# A nanobody against a helical face of an Amycolatopsis GYD domain protein

The starting design is a 122-residue nanobody that lies side-on against a helix of its target, a GYD domain-containing protein from Amycolatopsis. All structures and binding changes here come from computation, not experiment. Residues are numbered sequentially along each chain, without an antibody numbering scheme.

Target: MPTYRVLVRGKFDRPTEAVRAKLLANAGAADLVFSETGALAYSRHLGGFSYRVVVEVEAGEDATQRAHDQAELMAMELLEREGYPYRDLTVSSTCMDDVKVNRR

Starting nanobody: QVQLQESGGGLVQAGGSLRLSCAASGTLSSNYITGWYRQAPGKEREFVATIPSSGRTHYADSVKGRFTISRDNAKNTVYLQMNSLKPEDTAVYYCAVLELIDPPRGKYYLYWGQGTQVTVSS

Here is the predicted structure of the unmutated complex.
Amino acid sequence: MPTYRVLVRGKFDRPTEAVRAKLLANAGAADLVFSETGALAYSRHLGGFSYRVVVEVEAGEDATQRAHDQAELMAMELLEREGYPYRDLTVSSTCMDDVKVNRR
Amino acid sequence: QVQLQESGGGLVQAGGSLRLSCAASGTLSSNYITGWYRQAPGKEREFVATIPSSGRTHYADSVKGRFTISRDNAKNTVYLQMNSLKPEDTAVYYCAVLELIDPPRGKYYLYWGQGTQVTVSS
Repeated sequence: MPTYRVLVRGKFDRPTEAVRAKLLANAGAADLVFSETGALAYSRHLGGFSYRVVVEVEAGEDATQRAHDQAELMAMELLEREGYPYRDLTVSSTCMDDVKVNRR
Repeated sequence: QVQLQESGGGLVQAGGSLRLSCAASGTLSSNYITGWYRQAPGKEREFVATIPSSGRTHYADSVKGRFTISRDNAKNTVYLQMNSLKPEDTAVYYCAVLELIDPPRGKYYLYWGQGTQVTVSS
């Protein structure tokens, strides 16, 4: 099963003073590594964030899109569970096992 | 294993409404997030809406104010109420469920429905 290192980036959407305090209290709790649990990282300026996760999906058509969709949902779940308002999510990845389509 | 079944798609005039349902069969843990995605012909699949375990909904900008996601936990069913439909809403709509099996150990499972067609004519 192909494995993807997926990076989800976004911006905090006008966090309240209480949310900003929570974010600052948790700043530096995560490092910049990809893991199966996923990790949210951000600077103390609180302008934006990155979420790094390792996702394994079945091989086949749209494997990259399926990995991106899963990682995006995982990031959204974390942000909502923590109460962090967000916008402008973008997703990119690297496949750890390249798969090439054979044309003929 | 969990299976998802979308329903409620169809043909509707611009300005009309549809309500999509996504029913989950099988055993789900008590902890999951549900979302709707859509894919128009020739385009990449795009996010529409989510309803996480917290219950705080999130929407794509293109559907805010027109679409409402909700869920009935007793029925393991998620709904997407689509109002003020536009031709650009024409797509196959997919239900997704992210089951949180063991989050501290990175154990998640993603389920997809087969899709339901929504066609909005002008």

The nanobody's framework holds one end of the helix: R45 forms a salt bridge with target D69, W112 packs against that same residue, and Y37 hydrogen-bonds to target E72 while resting on L73. Further along, framework F47 covers target M76.

From CDR3, L98 sits on target L73 and M74, Y108 on M74, L110 on Q70 and L100 on E77. CDR1's I33 also meets target E77, while CDR2's P52 and H58 reach target E80 and the loop residue Y86, respectively. Each mutant is compared with the baseline, the best design up to that point.

## 1. P104A/Y108F

With P104A/Y108F in CDR3, binding is predicted to be comparable. A104 grazes target T37 as the proline did, and F108 keeps the packing on target M74, so the tyrosine hydroxyl seems dispensable here. Framework D61 also comes near target D88, a like charge. Neither mutation is kept.

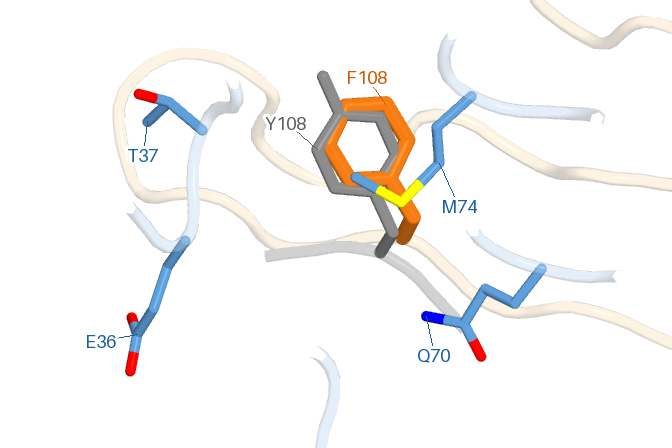
Y108F near target E36, T37, Q70 and M74, with the old side chain gray, the new one orange and target residues blue. Dashes in these pictures mark polar contacts in a single prediction; the discussion ignores those that don't recur across predictions.

## 2. T50Y/P104G

For T50Y/P104G, the prediction is weakened binding, with no reliable pose. CDR2's T50 lightly touches target L73 and M76, where a tyrosine may not fit. Glycine could also loosen CDR3 near target T37, and the two effects cannot be separated.

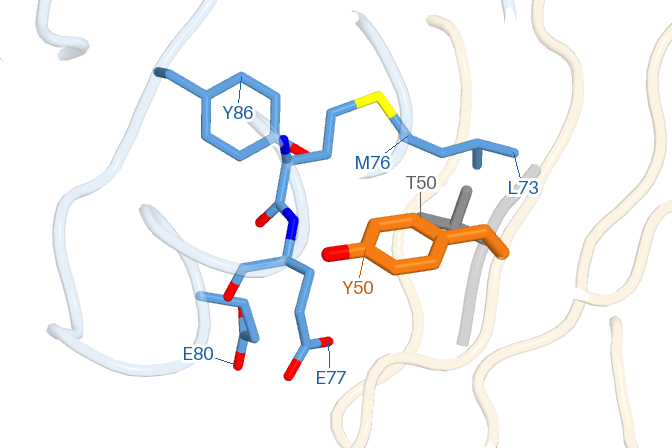
T50Y beside target L73, M76, E77, E80 and Y86.

## 3. S54A/L98F

The S54A/L98F mutant is dropped, as it is expected to bind worse. It cannot be placed confidently on the target. CDR2's S54 only skims target E80, whereas L98 packs against L73 and M74, so the bulkier ring is the likelier, though unproven, cause.

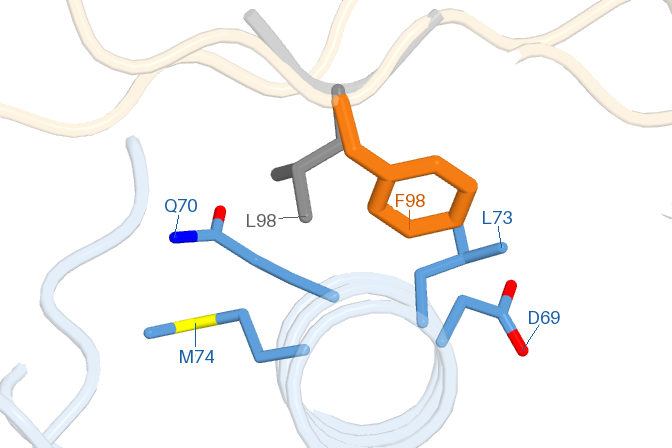
L98F, laid onto the earlier design's pose, with target D69, Q70, L73 and M74.

## 4. L98S/Y108F

If L98S/Y108F is made, binding is likely to be poorer. No dependable pose emerges. Since F108 was tolerated in mutant 1, suspicion falls on the small, polar serine, which would leave target L73 and M74 less well covered.

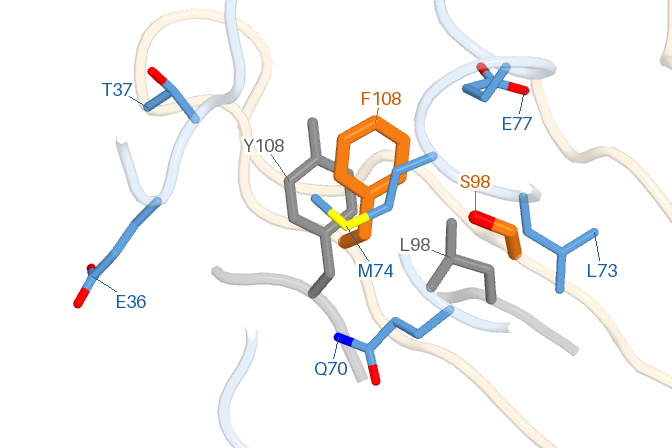
L98S and Y108F with target E36, T37, Q70, L73, M74 and E77.

## 5. G106H

G106H leaves predicted binding about unchanged. The CDR3 glycine brushes target E36 and T37, and histidine packs properly on T37. Binder R45 gains contact with target Q65, and Y108 packs on and hydrogen-bonds to target E77 while L100 leaves it. These changes bring no net benefit, and the baseline stays.

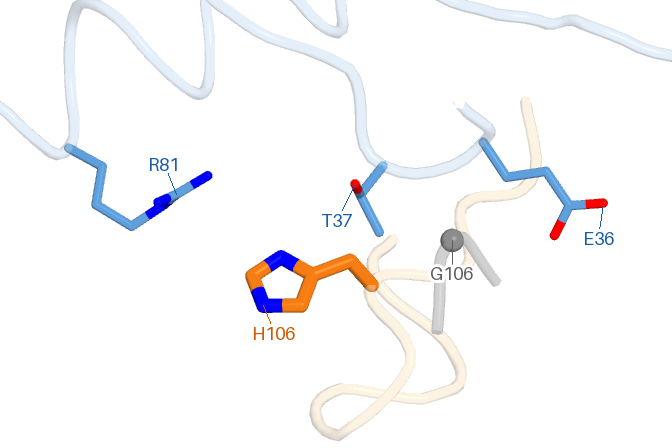
G106H near target E36, T37 and R81.

## 6. S53G/A96G

S53G/A96G is set aside, with worse binding predicted and no convincing pose. CDR2's S53 has no stable target contact, and A96, at the base of CDR3, just reaches target L73. So little contact explains the result poorly, though the glycines may make the backbone too flexible.

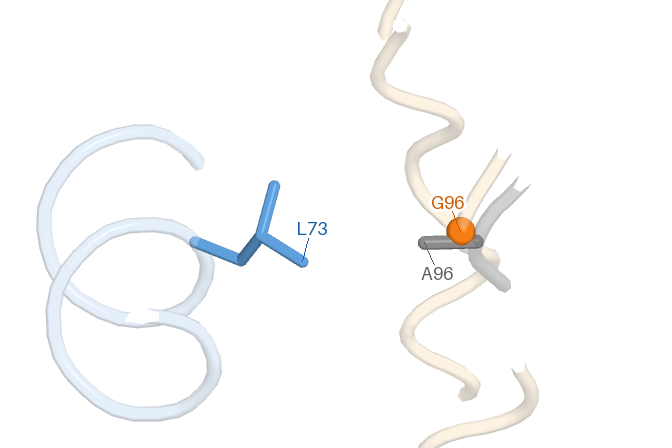
A96G next to target L73.

## 7. I33V/L98I

With I33V/L98I, binding is likely to be poorer, and the pose becomes uncertain. Valine shortens the side chain against target E77, and isoleucine moves the branch point of the one against target L73 and M74. Both remain hydrophobic, which suggests that shape matters at one or both positions.

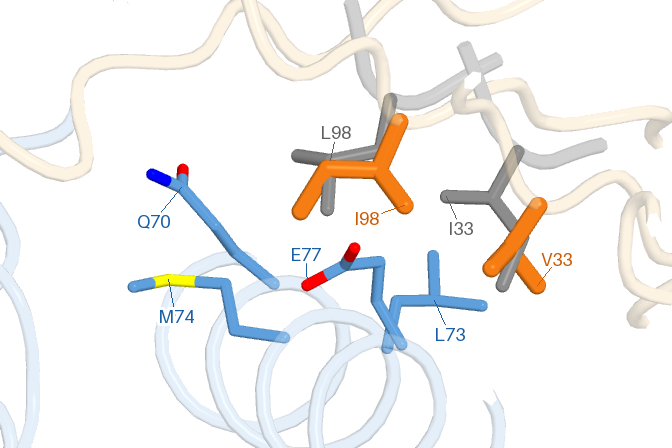
I33V and L98I with target Q70, L73, M74 and E77.

## 8. L98W

For L98W, the call is weaker predicted binding, without a trustworthy pose. This single mutation isolates position 98. The indole is probably too large for the space leucine fills against target L73 and M74.

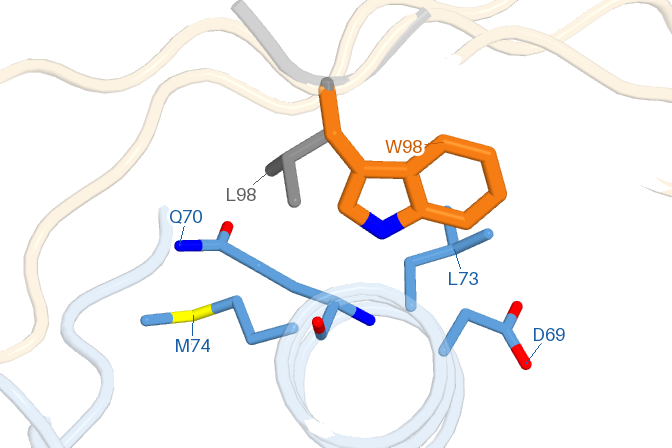
L98W, laid onto the earlier design's pose, with target D69, Q70, L73 and M74.

## 9. T50V/L98G

The T50V/L98G mutant is discarded, being predicted to bind worse, and its placement is unresolved. Valine is close to threonine in size beside target L73 and M76, while glycine removes the whole side chain covering L73 and M74. That deletion is the more plausible cause, although T50V may contribute.

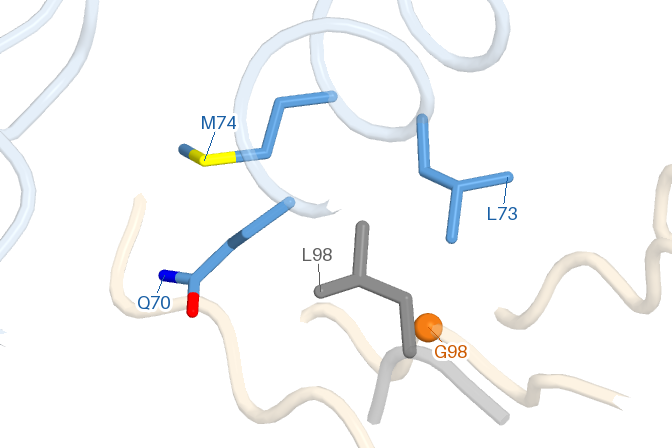
L98G with target Q70, L73 and M74.

## 10. Y108H

If Y108H is made, binding is expected to be poorer. The model finds no secure pose. Tyrosine and phenylalanine both pack on target M74, so the methionine seems to prefer a larger, less polar ring than histidine's.

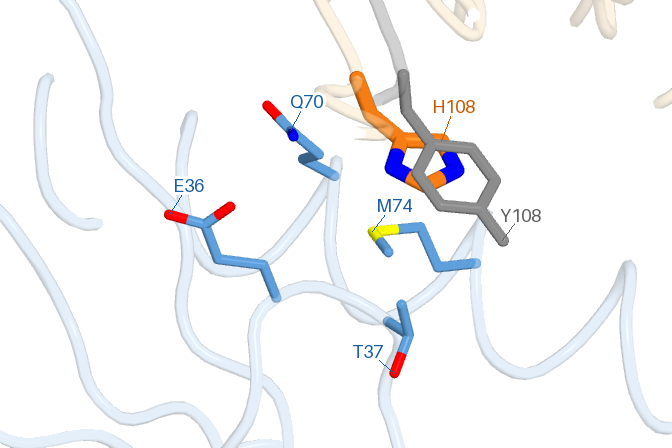
Y108H with target E36, T37, Q70 and M74.

## 11. P103D

P103D in CDR3 leaves computed binding much the same. Proline's faint contact with target T37 disappears, and aspartate finds no lasting partner. Binder Y108 again replaces L100 on target E77. Position 103 appears peripheral, and the mutation is not retained.

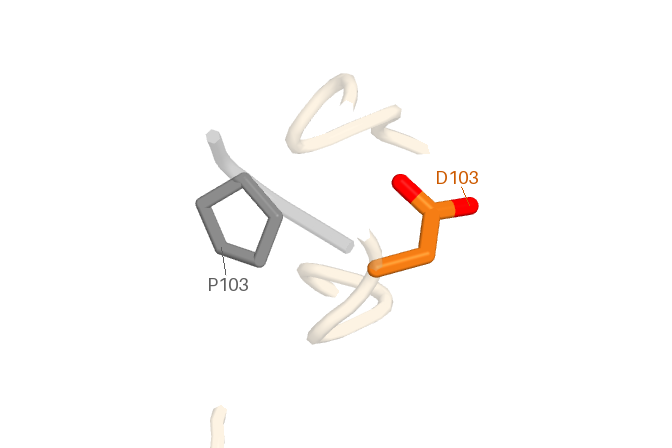
P103D, with the old binder laid onto the new pose and no target residue close enough to draw.

## 12. I33L

I33L is a keeper, predicted to bind better. Leucine packs on target E77 as isoleucine did. Elsewhere, binder L110 gains packing on target L73, Y108 hydrogen-bonds to target E77 without displacing L100, and D61 approaches the like-charged target D88.

Leucine branches further from the backbone, which may let the nanobody settle more snugly on the helix. This mutant becomes the baseline.

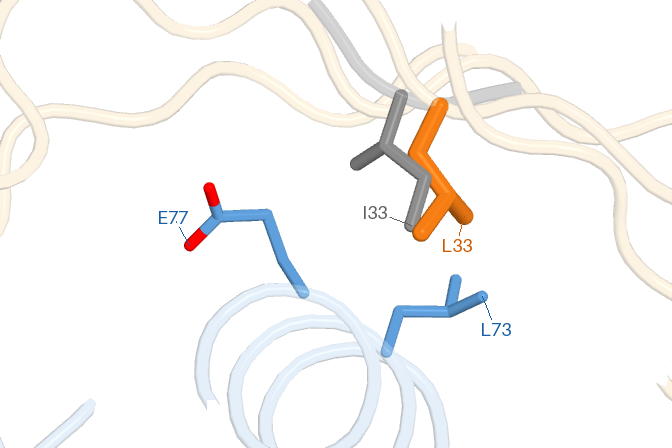
I33L with target L73 and E77.

## 13. H58W

With H58W in CDR2, binding is likely to be far poorer, and no credible pose remains. Histidine packs against target Y86, at the edge of the interface. Tryptophan probably crowds the loop carrying that tyrosine.

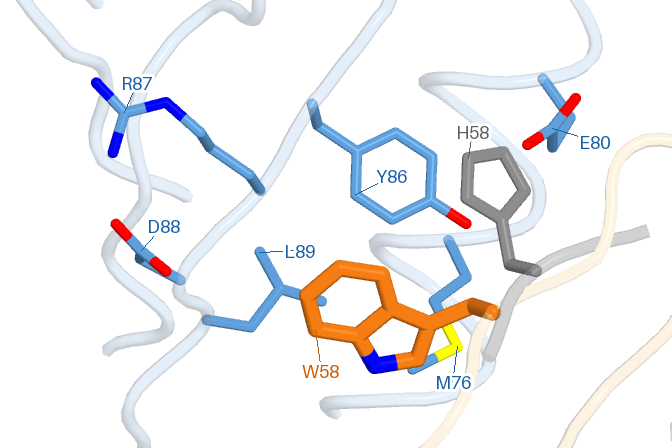
H58W with target M76, E80, Y86, R87, D88 and L89.

## 14. N31K

For N31K in CDR1, the prediction is weakened binding, although neither side chain holds a steady target contact. Binder S53 gains hydrogen bonding to target E77, and D61 moves away from target D88. However, the framework loses Y37's hydrogen bond to target E72 and R45's salt bridge to target D69.

Those losses plausibly outweigh the gains, though the contacts do not show how lysine causes them. The I33L baseline stays.

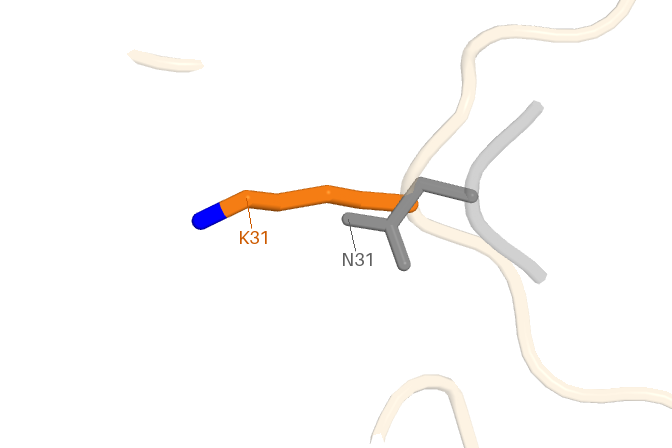
N31K, with no target residue close enough to draw.

## 15. P104A/G106N

P104A/G106N is kept, with better binding predicted. A104 gives up proline's slight contact with target T37, while N106 packs on T37 and hydrogen-bonds to target R81. The amide oxygen of asparagine is a natural acceptor for arginine. Binder L98 also takes over from L100 on target E77.

The contacts point to N106, but this pair alone cannot assign credit. Both mutations join I33L in the baseline.

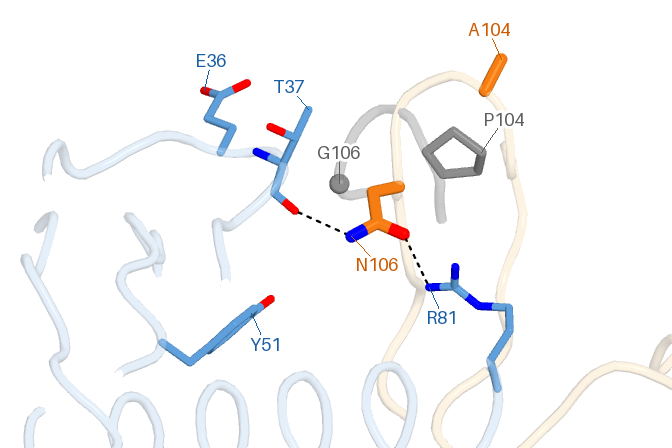
P104A and G106N with target E36, T37, Y51 and R81.

## 16. N106G

If N106G restores the glycine, binding is likely to be poorer. The hydrogen bond to target R81 goes, leaving only glancing contact with target E36 and T37. Binder L98 and Y108 stop packing on target E77, and L100 returns to it.

With A104 unchanged, this isolates a contribution from N106, which stays. Histidine also packed on T37, without benefit in the starting design, so the bond to R81 may be what distinguishes asparagine.

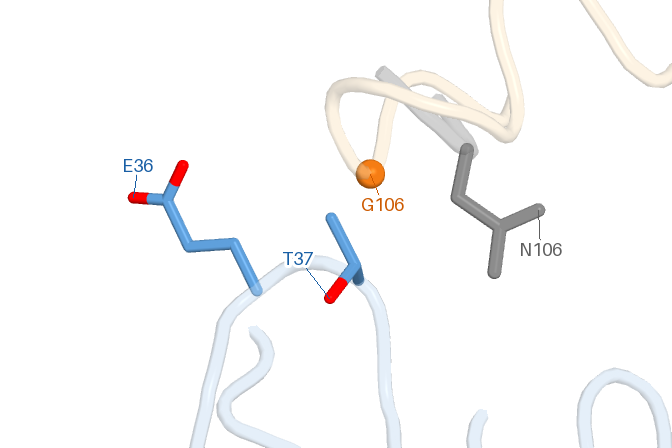
N106G, with the old binder laid onto the new pose, near target E36 and T37.

## The best design

The best design is mutant 15, carrying I33L/P104A/G106N. It is predicted to bind far better than the start, with moderate confidence in the modelled interface.

Final nanobody: QVQLQESGGGLVQAGGSLRLSCAASGTLSSNYLTGWYRQAPGKEREFVATIPSSGRTHYADSVKGRFTISRDNAKNTVYLQMNSLKPEDTAVYYCAVLELIDPARNKYYLYWGQGTQVTVSS

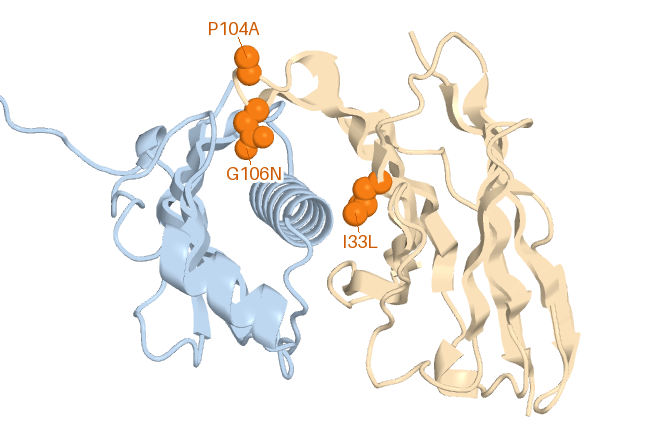
The whole final complex, with the target pale blue, the nanobody pale orange and side chains that differ from the start as orange spheres.

## What this target wants

The predictions favor closely fitted hydrophobic cover over target L73, M74 and M76. That means leucine at binder position 98, where every mutant with a replacement fares worse, though only L98W is tested alone. They also favor leucine at 33 and a six-membered aromatic ring at 108. Binder F47 and L110 complete this cover but were never varied.

Around that patch, the preferred model pairs the target's charges with polar partners: binder R45 with D69, Y37 with E72, R56 and H58 with E80, Y108 with E77 and R81, and N106 with R81. Binder positions 103 and 104 appear more forgiving, and A104 has no demonstrated benefit of its own.

The predictions argue against tryptophan at 58 or 98, histidine at 108, glycine at 106, and changes such as N31K that disturb the framework's hold on target D69 and E72.